Engineer: The site on this Gnk2-homologous domain-containing protein from Cucurbitaceae mixes strand backbone that needs hydrogen-bond partners, greasy side chains that need cover, and charged loops. How does a 63-residue minibinder satisfy all three?

The target is: MKLSKSTTFITLQCFFLISPLAFGDDIITDSSFLFHICSSFDNYTSNSPYASNLNQALDQLISNSPPSGFGLSSVRKDDDLQNQVNGLALCRGDVSSADCKNCVATASQEIQERCPNRKGAAIWYDFCLLKYSNTKFFGKIDNRNKFYMWNLQERDDEPEVFNKQVKRLLISLSEKVEGTKNLYVIGEVEMRTKGMEKLYGLVQCSRDLSSNACKKCLQIAIGELPNCCNDKIGGRVVGGSCNFRYELYPIVDAQK

The starting binder is: MRRRYLIAINNIDDDDGRTVEVLVIIRYDDDGGRRRERRARVRLPSSPGRFTASEVERAALAQ

Predicted starting complex, target first:
């Protein structure tokens, strides 16, 4: 922190209040939860055909996604297209089948509690993404359901060089995705700064996308680096079809 | 090394065409090792360039 003693002098008392307010802040009981988005347009009624189809679609995802880390579901009764529910679950590429199942099961319960009676919603955890909609979204890049995360700590040494290294790593990973079956790539580079620092990256797409669509999705997300993440020592752009992450520490824990 | 993170979402609620409301969530580990969060809603100008991380941080911390 540096100072701040210019403009932050005016906010010094506010800073002290923020620090004591840490005692009043909410305690997170599930630290793997990231975020959720509810559709604001359409609701369904309890005990409706849509409600029944949604429960079936989510149960199918809990069953069919853990073996490969990815699953799709579409549920309707006969030709009742207006009540069709379409769902998708994706686990991070390094996650075991057991952890994937636990994440998707938790997500299935939480998405209904956090987005009651909505015909569409998305929820993200460190280990998985779950989403559903009354529209058939499979294969289409989802740029509407997205959020950003960045580390509050900034790079203090040559941030312009650091930002270019982040972009270069993430672009390199996004280009390798076409050579993978899981649309998931991790990598690292050594940064030639004072001390031997490593920069770690992760990119992943949901597997309803073609390899070409996945690359496009990631390129769009990487293009947002100047807004979300410049000068920050860690960041993520998390969307409904693809995401990236960079950190100065390993993202994938070998013990997991 | 699990650091403080800020989560920001573009256009989460009503938009009057000149501003956007952004939900900001700050997550951190307290001195007892418990994970905590603070939520804030900040209103920022709606523009083609979108907000930047620095603008969102400044608005959220000013509350």
């Amino acid at each position: 922190m540096k100072l701040s003693k210019s403009t932050t002098f005016i906010t010094l008392q506010c800073f002290f209040l923020i620090s004591p307010l840490a005692f009043g802040d909410d305690i997170i009981t599930d630290s793997s939860f990231l975020f959720h988005i509810c559709s604001s347009f359409d609701n369904y009624t309890s005990n409706s055909p849509y409600a029944s189809n949604l429960n079936q679609a989510l149960d199918q995802l809990i069953s069919n996604s853990p073996p490969s880390g990815f699953g799709l579901s579409s549920v309707r009764k006969d030709d009742d297209l207006q009540n069709q529910v379409n769902g998708l679950a994706l686990c991070r590429g390094d996650v075991s089948s057991a952890d994937c199942k636990n994440c998707v099961a938790t997500a299935s319960q939480e998405i209904q509690e956090r987005c009651p009676n909505r015909k569409g919603a998305a929820i993200w955890y460190d280990f998985c993404l779950l989403k559903y909609s009354n529209t058939k979204f499979f294969g289409k890049i989802d740029n509407r359901n997205k959020f950003y995360m960045w580390n509050l700590q900034e790079r203090d040494d040559e941030p312009e060089v650091f930002n270019k290294q982040v972009k270069r790593l993430l672009i390199s990973l996004s280009e390798k995705v076409e050579g993978t079956k899981n649309l998931y790539v991790i990598g690292e580079v050594e940064m030639r700064t004072k001390g031997m620092e490593k920069l770690y990256g992760l990119v992943q797409c949901s597997r309803d996308l073609s390899s070409n669509a996945c690359k496009k999705c990631l390129q769009i997300a990487i293009g947002e680096l100047p807004n979300c993440c410049n000068d920050k020592i860690g960041g993520r752009v998390v969307g409904g079809s693809c995401n990236f992450r960079y950190e100065l520490y390993p993202i994938v824990d070998a013990q997991k | 090394m699990r650091r403080r993170y800020l989560i920001a979402i573009n256009n989460i609620d009503d938009d009057d065409g000149r501003t956007v409301e952004v939900l900001v969530i700050i997550r951190y580990d307290d001195d007892g090792g418990r994970r905590r969060e603070r939520r804030a809603r900040v209103r920022l100008p709606s523009s083609p360039g979108r907000f930047t991380a620095s603008e969102v941080e400044r608005a959220a911390l000013a509350q």

Analyst: Its first strand pairs with the target strand around Trp150, while its other strands and helix reach the flanks. All structures and outcomes here are computed, and none has been measured.

Engineer: In the binder's first strand, would asparagine 10 to isoleucine give a firmer hold?

Analyst: Yes, firmer by prediction. Asn10 has no steady contact, whereas Ile10 rests on target Phe35 and Ile37 in a shifted pose, plausibly covering a greasy patch. This becomes the working design.

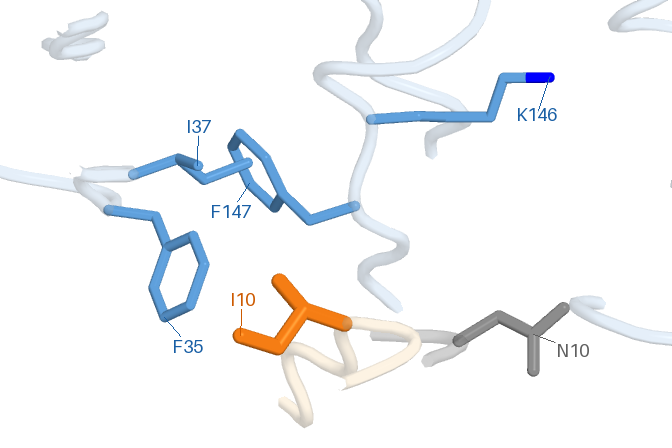
Asparagine 10 to isoleucine near target Phe35 and Ile37, with the old side chain gray, the new orange and target residues blue. These views use one predicted model apiece and draw its polar contacts as dashes; the description keeps to bonds found in a majority of the models.

Engineer: Is alanine 53 to arginine, in the helix, likely to make the binder stickier?

Analyst: No, likely less sticky. Arginine keeps alanine's contact with target Trp150, but trades a backbone bond with Asn227 for others and approaches the positive Lys232. Bulk and repulsion may both hurt. Ala53 stays.

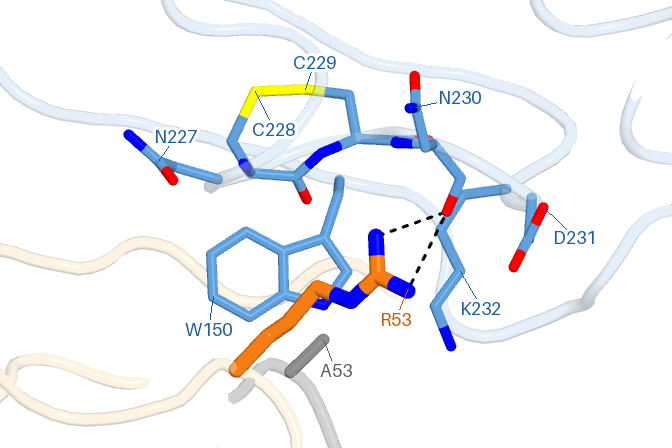
Alanine 53 to arginine near target Trp150, Asn227 and Lys232.

Engineer: Do tyrosine 5 to tryptophan and isoleucine 9 to arginine, both in the first strand, reduce affinity?

Analyst: No, they raise predicted affinity, and both enter the working design. The strand pairing shifts. Tyr5 lay against target Leu152, while Trp5 spreads over Met149, Trp150, Asn151, Gly234, Gly235 and Glu247. Ile9 met target Tyr148 and Trp150, while Arg9 lies along Phe35 and Ile37 and bonds to the backbone of Arg144 and Lys146. This variant cannot apportion the credit.

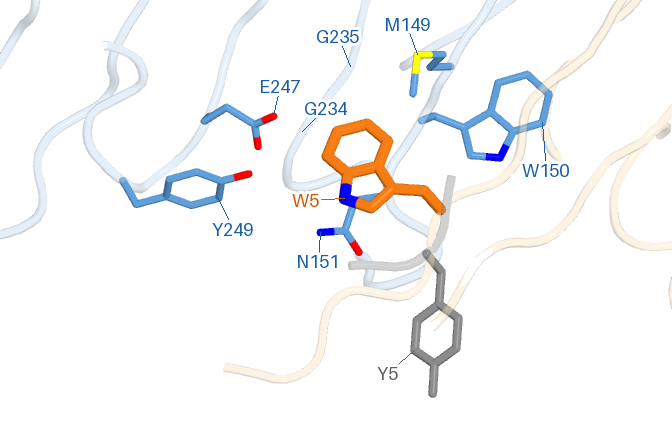
Tyrosine 5 to tryptophan near target Met149, Gly234 and Glu247.

Engineer: How would arginine 36 to asparagine, in the third strand, change engagement?

Analyst: It greatly weakens modelled engagement, so Arg36 stays. Arginine lies against target Asp26 and Ile27, and the shorter asparagine has no steady partner. The binder's neighbouring Arg35 and Glu37 also lose their backbone pairing, suggesting this edge comes loose.

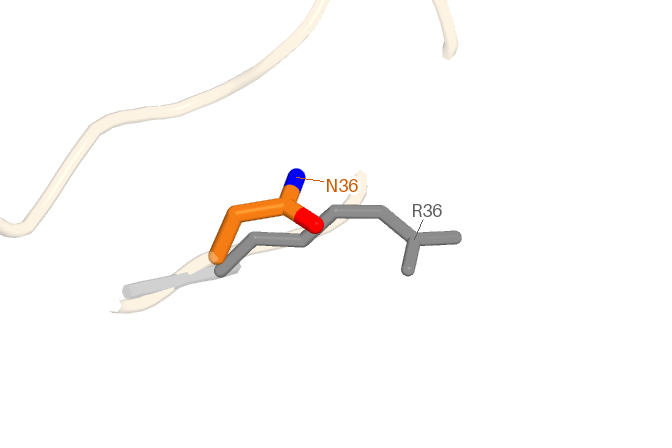
Arginine 36 to asparagine, with no target residue close enough to draw.

Engineer: Is returning tryptophan 5 to tyrosine a gain, a loss or neutral?

Analyst: A large predicted loss. Tyrosine hydrogen-bonds to target Glu247 and Tyr249 but gives up packing against Met149, Gly234 and Gly235. Broad ring coverage seems worth more than those bonds, and Trp5 stays.

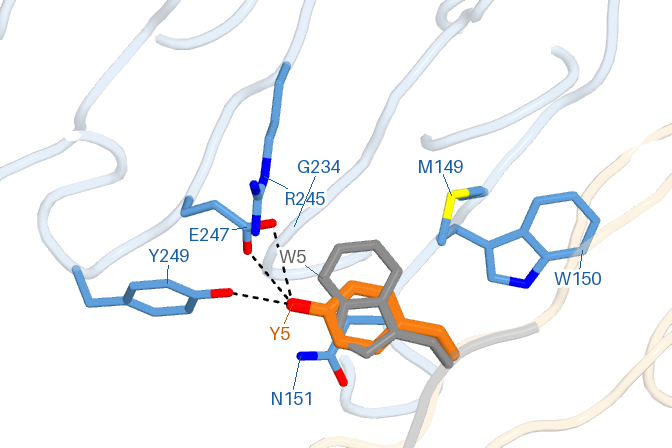
Tryptophan 5 to tyrosine near target Met149, Glu247 and Tyr249.

Engineer: Would glutamate 37 to arginine in the third strand, with arginine 50 to tyrosine in a loop, tighten the hold?

Analyst: No, the predicted hold is far weaker, and neither is kept. Glu37 pairs with the backbone of target Asp26 and touches Ile28, while Arg50 grazes Asn227. The variant cannot be placed reliably, so its contacts and the cause remain unknown.

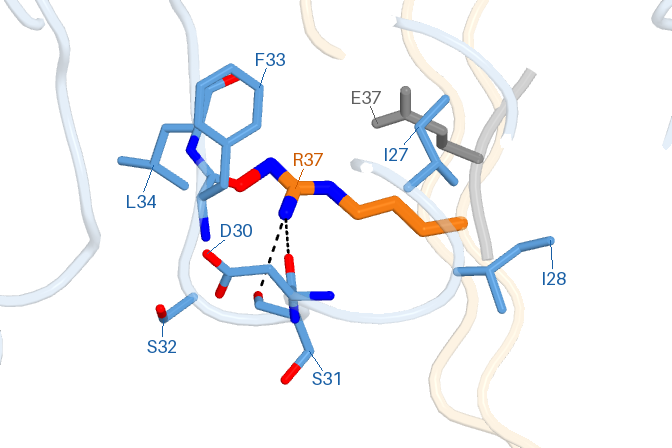
Glutamate 37 to arginine near target Ile27 and Ile28, in an uncertain pose.

Engineer: Is alanine 53 to serine likely to add stickiness?

Analyst: Yes, likely stickier, and it joins the working design. Like alanine, serine touches target Trp150 and shares a backbone bond with Asn227. Binder Phe51 gains a bond to Asn227, and binder Ile12 reaches target Arg144. A small polar group may suit this spot.

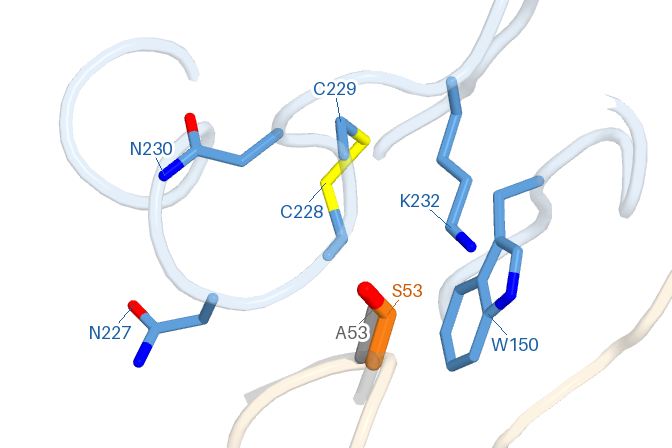
Alanine 53 to serine near target Trp150 and Asn227.

Engineer: Does threonine 52 to valine, just before the helix, reduce affinity?

Analyst: Yes, predicted affinity drops sharply, so Thr52 stays. Both residues only brush target Asn227. Binder Ser53 gains hydrogen bonds, but Phe51 loses its bond to Asn227. Threonine's hydroxyl may cap the helix, which valine cannot do.

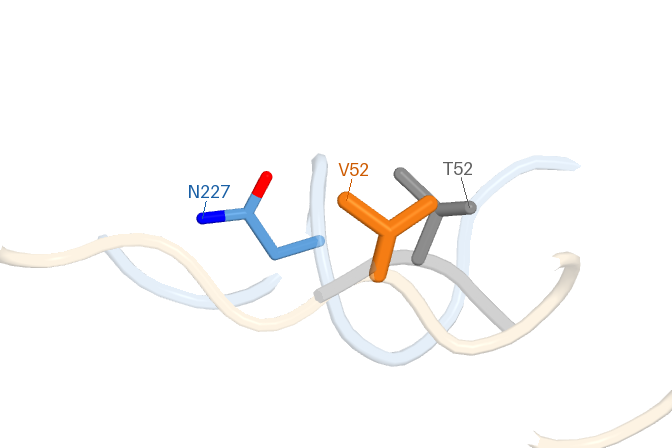
Threonine 52 to valine beside target Asn227.

Engineer: What does isoleucine 7 to valine, in the first strand, do to engagement?

Analyst: It weakens it in the model, so Ile7 stays. Both touch target Phe35, Phe147 and Met149, but valine is a carbon smaller and probably fills that hydrophobic space less well.

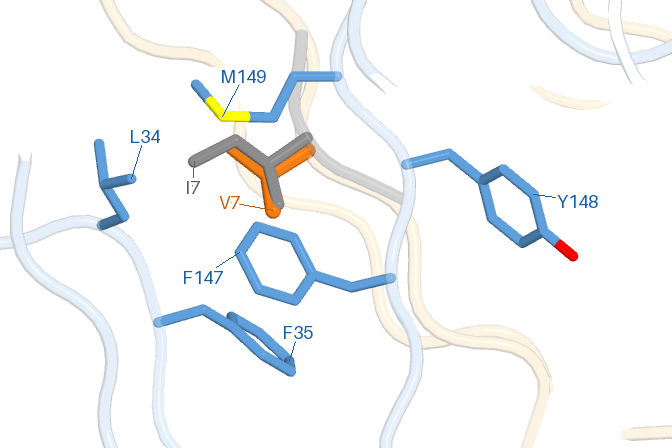
Isoleucine 7 to valine among target Phe35, Phe147 and Met149.

Engineer: Gain, loss or neutral for tyrosine 28 to arginine, in the second strand?

Analyst: A large computed loss, so Tyr28 stays. Tyrosine lies against target Asp25 and hydrogen-bonds to it. Arginine finds no lasting partner despite its complementary charge, and in the shifted pose binder Arg9 loses its hydrogen bonds. The ring's fit seems to matter.

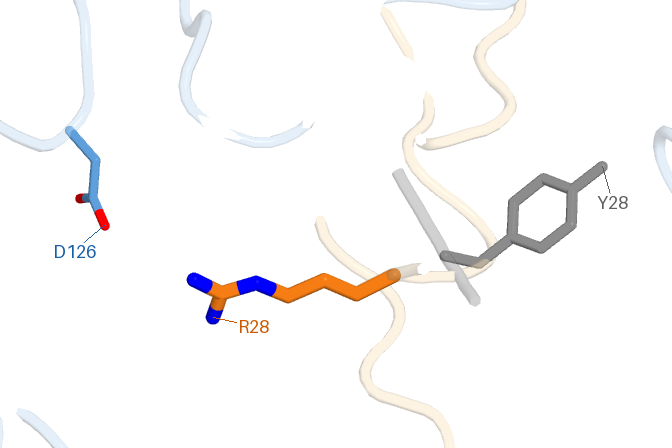
Tyrosine 28 to arginine, with target Asp126 drawn.

Engineer: Would arginine 39 to alanine, in the third strand, hold the target more firmly?

Analyst: No, far less firmly by prediction, so Arg39 stays. Neither residue contacts the target steadily. Binder Ile10 and Phe51 lose interactions, but the contacts do not explain why.

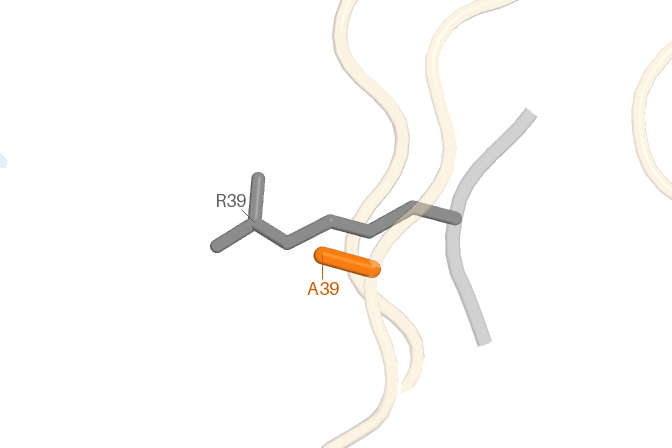
Arginine 39 to alanine, with no target residue close enough to draw.

Engineer: Is isoleucine 12 to tryptophan, in a loop, likely to be stickier?

Analyst: No, likely about the same, and Ile12 stays. Isoleucine touches target Arg144 and tryptophan settles on nothing, so that contact appears dispensable.

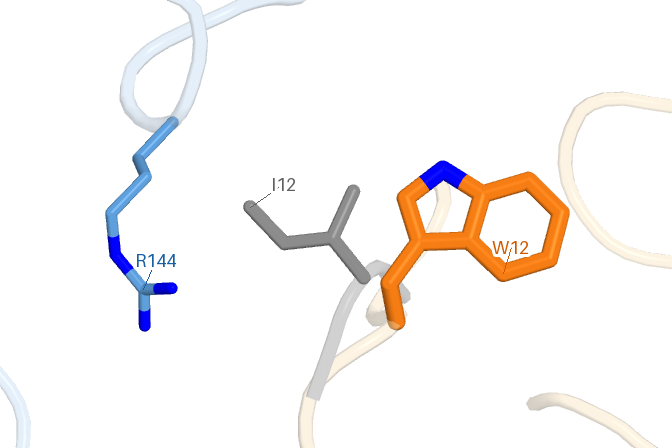
Isoleucine 12 to tryptophan near target Arg144.

Engineer: Does arginine 2 to valine, in the N-terminal loop, lower affinity?

Analyst: Yes, predicted affinity falls steeply, so Arg2 stays. Arginine skims target Tyr249, and valine skims Asn151 and Gln153. Binder Asp13 loses a salt bridge to target Arg144, though the link to position 2 is unclear.

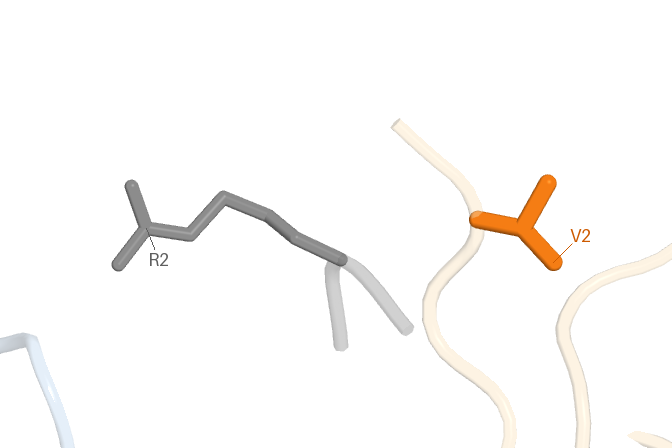
Arginine 2 to valine, with no target residue close enough to draw.

Engineer: How would arginine 38 to lysine, in the third strand, plus threonine 52 to valine affect engagement?

Analyst: They weaken it greatly in the model, and neither is kept. Lysine touches target Asp25 as arginine does. Val52 still grazes target Asn227, and binder Phe51 again loses its bond there. Valine alone fares badly too, so lysine cannot be blamed.

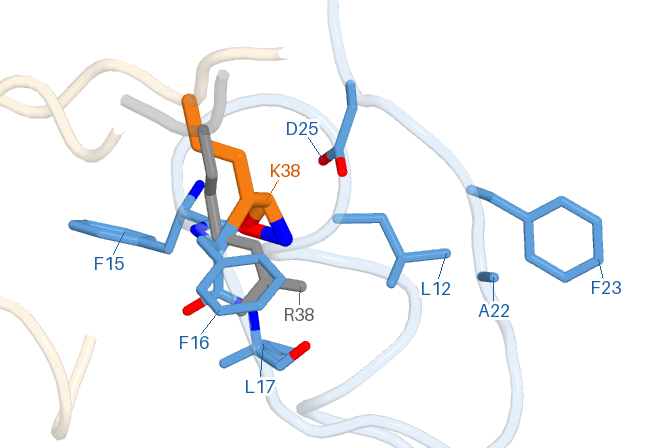
Arginine 38 to lysine near target Phe23 and Asp25.

Engineer: How would you label arginine 3 to asparagine, in the N-terminal loop?

Analyst: A predicted gain, which joins the working design. Arginine touches target Asn151, while asparagine has no regular partner, so contacts do not account for it. Thinning a run of positive charges might help.

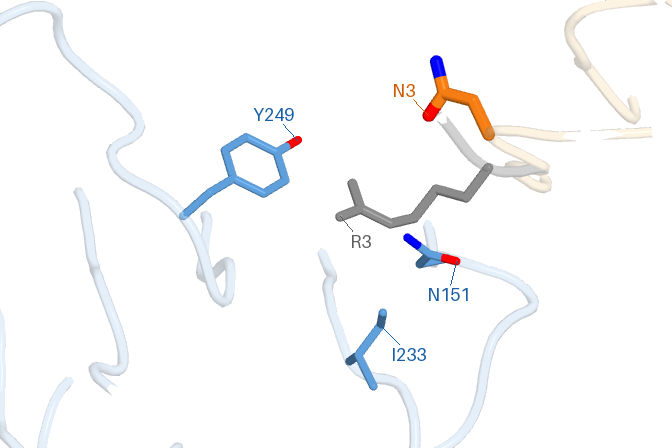
Arginine 3 to asparagine near target Asn151 and Tyr249.

Engineer: With Asn3 present, would threonine 52 to valine give a firmer hold?

Analyst: No, the expected hold is weaker, so Thr52 stays. Valine now rests against target Asn227, which threonine only brushes, but the pose shifts and binder Arg9 and Ile10 lose contacts. The missing hydroxyl remains a plausible cause.

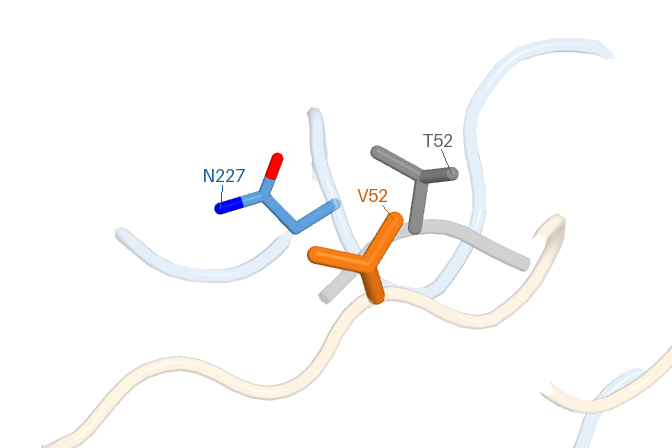
Threonine 52 to valine in the Asn3 design, beside target Asn227.

Engineer: Which design is best overall?

Analyst: The one with Asn3, Trp5, Arg9, Ile10 and Ser53. It is predicted to bind far better than the start, with a confidently modelled interface.

Its sequence is: MRNRWLIARINIDDDDGRTVEVLVIIRYDDDGGRRRERRARVRLPSSPGRFTSSEVERAALAQ

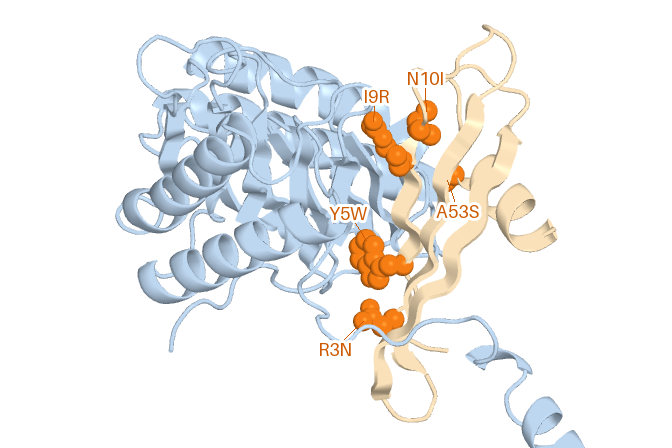
The final complex, with the target pale blue, the binder pale orange and changed side chains as orange spheres.

Engineer: What does this target want from a binder?

Analyst: The predictions favor a strand paired with target Tyr148, Trp150 and Leu152, carrying a broad tryptophan at binder position 5 and a space-filling isoleucine at 7. Hydrophobic Ile10 helps, and Arg9 fits, though it is never judged alone. Binder Tyr28 and the long Arg36 support the edge at target Asp25 to Ile27. Near target Asn227, the predictions favor threonine at 52 and a small serine at 53. They disfavor arginine at 28 or 53, smaller side chains at 5, 7 or 36, and valine at 52. They also caution against replacing binder Arg2 or Arg39 merely because these make little contact.